# Designing a nanobody against an Spx/MgsR family regulator

The target is a transcriptional regulator of the Spx/MgsR family from Pseudomonadota.

Target sequence: MLRVFGIRRCDTMSRAMAWLNEHQLEFHLHDYKKDGVPADRLAGWIERAGWRAIVNTKGTTFRKLPPEVTADLDDARAQPLLTEHPSAIRRPIIEHGGHLLIGFDPAHWSEILKRKSNE

Starting nanobody: QVQLQESGGGLVQPGGSLRLSCAASGLTISDYNMGWFRQAPGKEREFVAMINHRGSITDYADSVKGRFTISRDNGKNTVYLQMDSLKPEDTAVYYCAARDIRIYVPGSERAVDSWGQGTQVTVSS

The target's site includes a strand (H99 to I102), helical stretches within I46 to A53 and A107 to R115, and nearby D75, G97, G98 and D105. Numbering is sequential along each chain and follows no antibody scheme.

All structures and outcomes here come from computation, not measurement. Each step edits the reference, meaning the best design so far.

## Step 1

What does R102->K in CDR3 do?

Result: The variant is a better predicted binder and becomes the reference. Lysine keeps arginine's backbone hydrogen bond with target L100, adds a hydrogen bond to the G97 backbone, and rests against G98 and H99. This closer fit at the start of the strand may explain the gain.

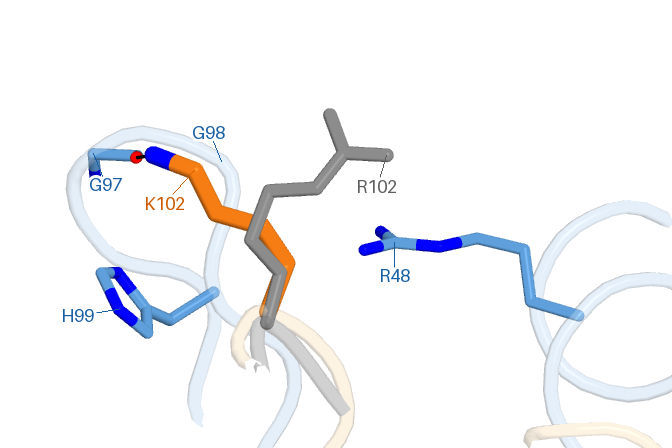
R102->K, with the old side chain gray, the new one orange, and target R48, G97, G98 and H99 blue. In every panel, a dashed line is a polar contact in that particular model; the description keeps to bonds found in a majority of the models.

## Step 2

How does A111->Y in CDR3 fare?

Result: It is a large predicted loss, so alanine stays. Alanine only grazes target R48, and the tyrosine variant cannot be placed reliably on the target. There may be too little room for a ring.

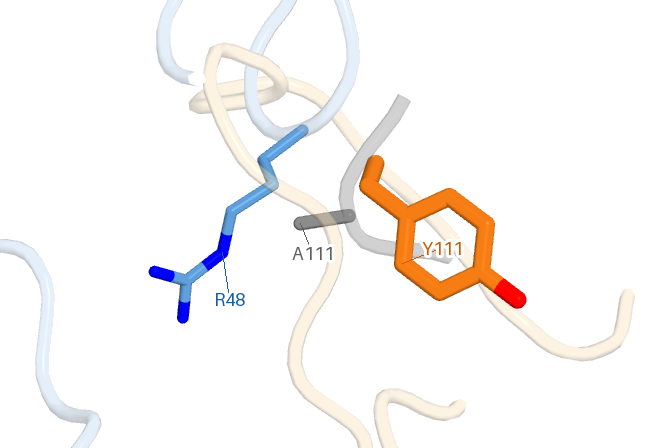
A111->Y beside target R48, with the variant overlaid on the earlier design's pose.

## Step 3

What happens with I57->R in CDR2 and Y104->T in CDR3?

Result: The pair comes out far behind in the prediction and is dropped. In the reference, binder I57 lies against target H108 and E111, while binder Y104 contacts H108 and I112 and shares a backbone hydrogen bond with L100. The variant has no dependable pose. Lost packing is a plausible cause, but the edits cannot be judged separately.

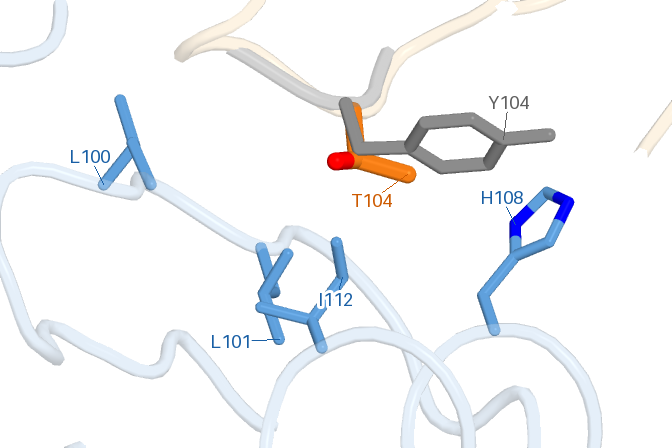
Y104->T near target L100, L101, H108 and I112.

## Step 4

Does S56->R in CDR2 make a difference?

Result: Predicted binding is about the same, and serine stays. Its hydrogen bond to target E111 gives way to packing and a salt bridge with that residue. The cost of ordering a long, flexible side chain may offset the attraction.

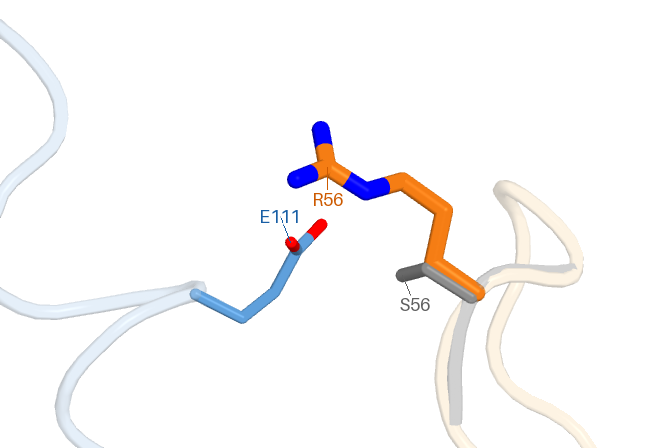
S56->R beside target E111.

## Step 5

What comes of D59->Q in CDR2?

Result: It comes out roughly level in the prediction, leaving the reference unchanged. Aspartate hydrogen-bonds to target H108 but sits near the similarly charged D105. Glutamine hydrogen-bonds to D105 and leans on H108, while binder Y104 gains contact with target L101. Relief of repulsion may be balanced by losing the H108 bond.

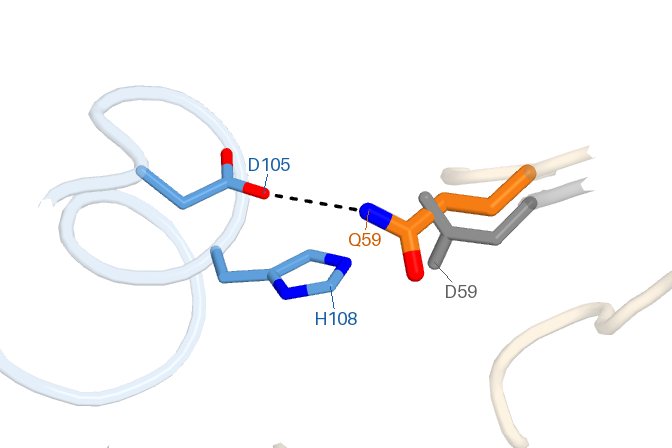
D59->Q with target D105 and H108.

## Step 6

How do I101->N and Y104->R in CDR3 work together?

Result: They are predicted to destabilize the complex greatly, and neither is kept. Binder I101 only brushes target H99, whereas binder Y104 meets L100, H108 and I112. No trustworthy pose emerges for the variant. Both edits replace hydrophobic surface with polar groups, and either could be responsible.

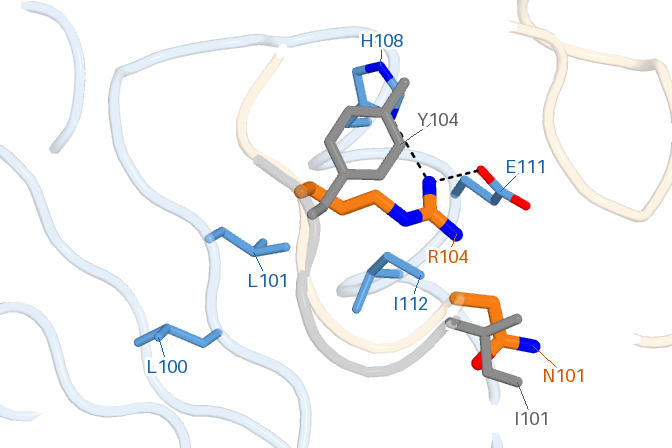
Y104->R and I101->N with target L100, L101, H108, E111 and I112.

## Step 7

What happens with H53->W in CDR2 and Y104->H in CDR3?

Result: The pair is a predicted gain, and both edits enter the reference. Binder H53 hardly reaches target R115, while the larger tryptophan settles against hydrophobic I112. At binder position 104, histidine keeps the backbone bond with target L100 and the I112 contact. It leaves H108, lies along H99, L100 and L101, and hydrogen-bonds to H99. The rings may cover helix and strand better, though neither edit can take sole credit.

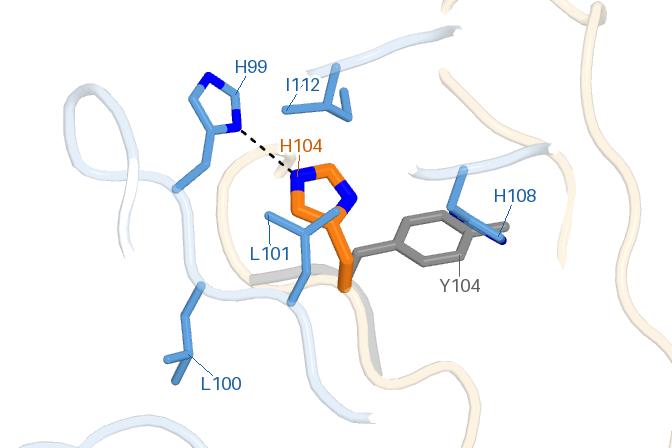
Y104->H among target H99, L100, L101, H108 and I112.

## Step 8

What is the effect of R110->S in CDR3?

Result: The variant is a far poorer predicted binder, so arginine remains. Arginine hydrogen-bonds to the backbones of target I46 and E47, stretches across R48, A49 and G50, and forms a salt bridge with D75. Short, neutral serine probably cannot replace this network, and the variant finds no convincing pose.

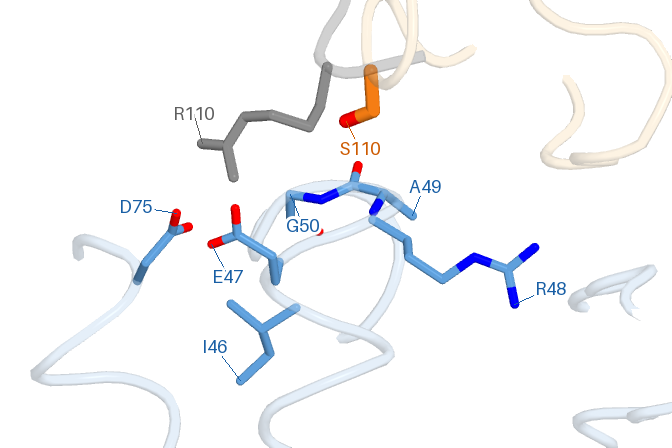
R110->S overlaid on the earlier design's pose, with target I46 to G50 and D75.

## Step 9

What does reverting with K102->R in CDR3 do now?

Result: The prediction hardly moves, and lysine stays. Both residues contact target G98 and H99 and keep the L100 backbone bond, although arginine approaches the positive R48. Arginine now has the packing it lacks in the starting design, which may explain why the gap from step 1 closes.

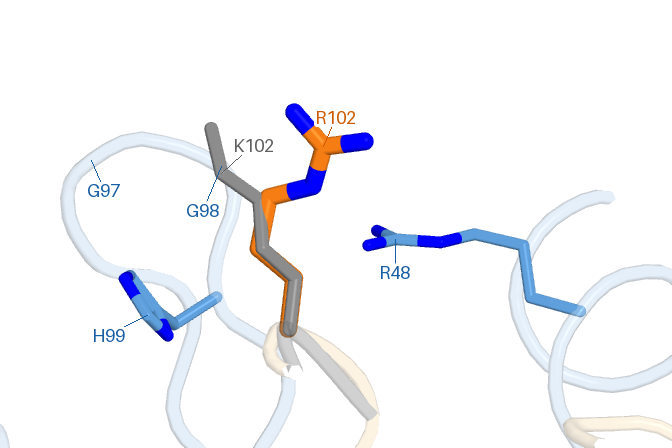
K102->R near target R48, G97, G98 and H99.

## Step 10

And K102->E at the same position?

Result: Glutamate comes out behind in the prediction and is set aside. It retains lysine's contacts and adds a salt bridge with target R48, but binder R54 loses its packing against target R115. The local contacts do not explain the loss; a small shift across the interface might.

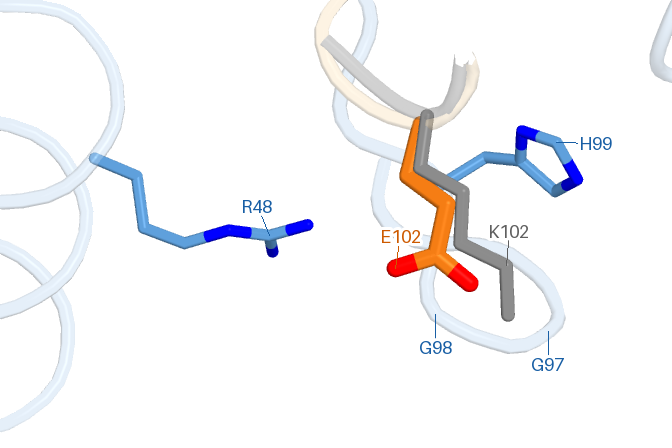
K102->E near target R48, G97, G98 and H99.

## Step 11

How does I57->S in CDR2 turn out?

Result: The predicted loss is large, so isoleucine is retained. Its branched hydrocarbon side chain rests on target H108 and E111, while the serine variant lacks a reliable pose. This single edit suggests that nonpolar bulk matters against the helix, consistent with step 3.

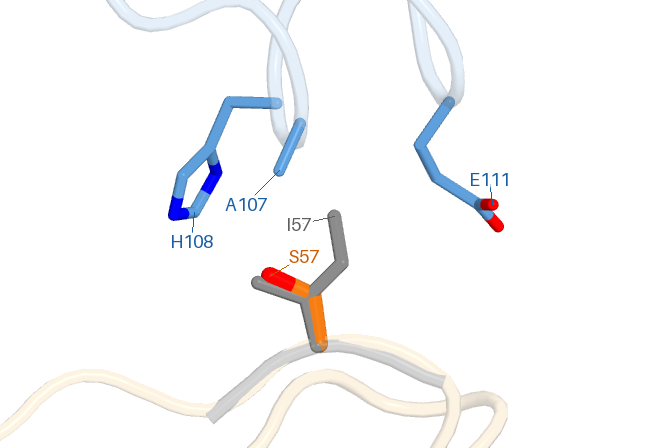
I57->S overlaid on the earlier design's pose, with target A107, H108 and E111.

## Step 12

What follows from S56->H in CDR2?

Result: There is no clear predicted gain or loss, and the reference stands. Histidine gives up serine's hydrogen bond to target E111 and scarcely contacts it. Binder N52 gains a hydrogen bond to E111, possibly compensating.

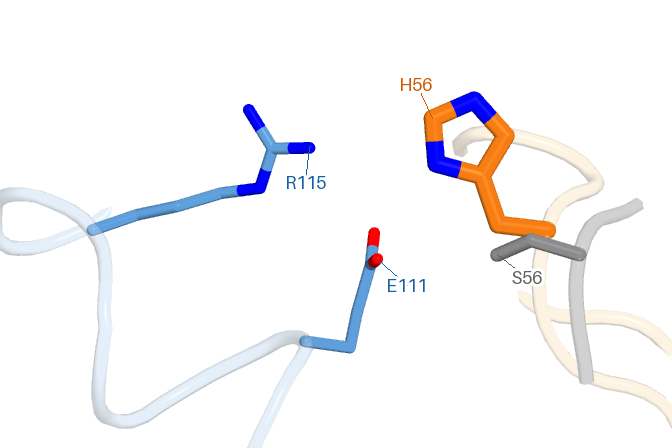
S56->H with target E111 and R115.

## Step 13

What does I101->A in CDR3 do?

Result: It makes a poorer predicted binder and is discarded. Both side chains only skim target H99. Elsewhere, binder H104 gains a backbone bond with target I102 but loses packing on L100, and binder D59 loses both its H108 hydrogen bond and its closeness to D105. Isoleucine may therefore act indirectly, by supporting the loop's shape.

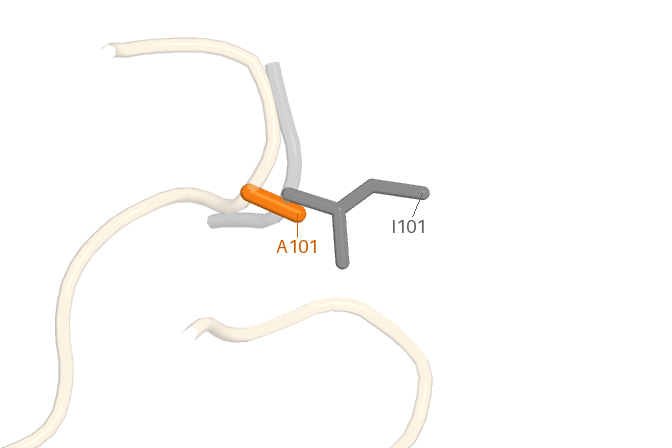
I101->A, with no target residue near enough to draw.

## Step 14

How does M50->S in CDR2 fare?

Result: The edit is predicted to stabilize the complex and joins the reference. Methionine has marginal contact with target H108, and serine makes no lasting target contact. Packing of binder H104 on target L100 and of binder S108 on target A49 also disappears. The contacts leave this gain unexplained.

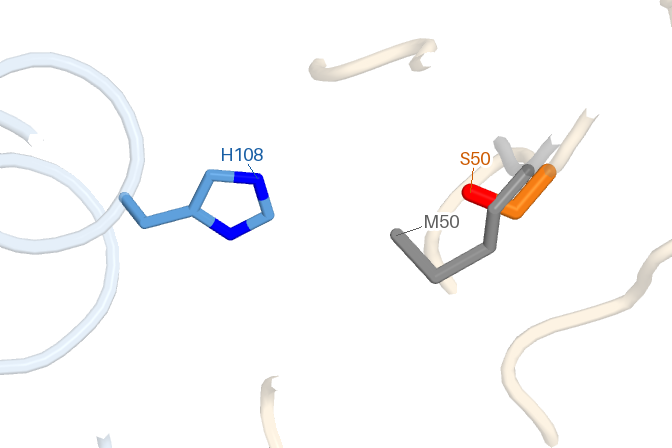
M50->S near target H108.

## Step 15

What happens with D59->T in CDR2 and I101->E in CDR3?

Result: The pair falls far behind in the prediction and is not kept. Threonine avoids the like charge of target D105 but loses the H108 hydrogen bond. Glutamate, like isoleucine, hardly meets target H99, and binder W53 loses its packing on target I112. Disturbed loop support would fit step 13, but either edit could contribute.

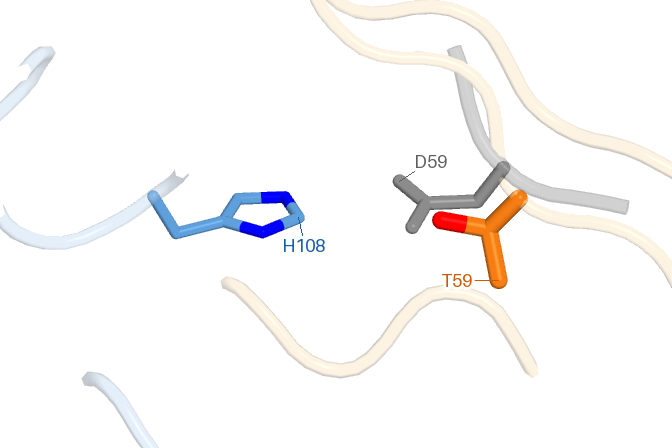
D59->T beside target H108.

## What does this target want from a binder?

The best design is the reference from step 14, carrying M50->S, H53->W, R102->K and Y104->H. It is a far better predicted binder than the start, with moderate confidence in its modelled interface.

Final nanobody: QVQLQESGGGLVQPGGSLRLSCAASGLTISDYNMGWFRQAPGKEREFVASINWRGSITDYADSVKGRFTISRDNGKNTVYLQMDSLKPEDTAVYYCAARDIKIHVPGSERAVDSWGQGTQVTVSS

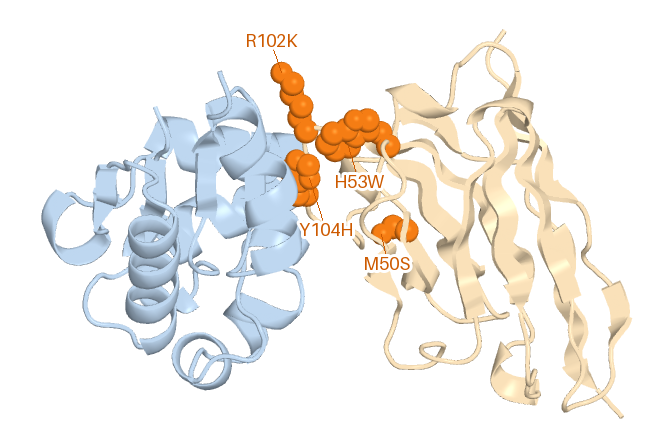
The final complex, with the target pale blue, the binder pale orange, and side chains that differ from the start as orange spheres.

The predictions favor a CDR3 that pairs its backbone with target L100 through binder positions 102 and 104. Lysine suits 102, as does arginine in the later design, while glutamate does less well. An aromatic ring appears to suit 104, with histidine favored when paired with binder W53 against target I112. Binder R110 supplies a long, positive side chain that reaches both the I46 and E47 backbones and D75. Binder I103 and V105 add hydrophobic packing and S108 a hydrogen bond, though no step tests them.

In CDR2, the predictions favor nonpolar I57 against target H108 and E111, and serine over methionine at binder position 50. Position 56 tolerates arginine or histidine, and 59 tolerates glutamine.

The predictions disfavor serine at binder positions 57 or 110, tyrosine at 111, and shortening I101 despite its minimal target contact. They also give no reason to chase salt bridges alone, since those added at 56 and 102 bring no predicted gain.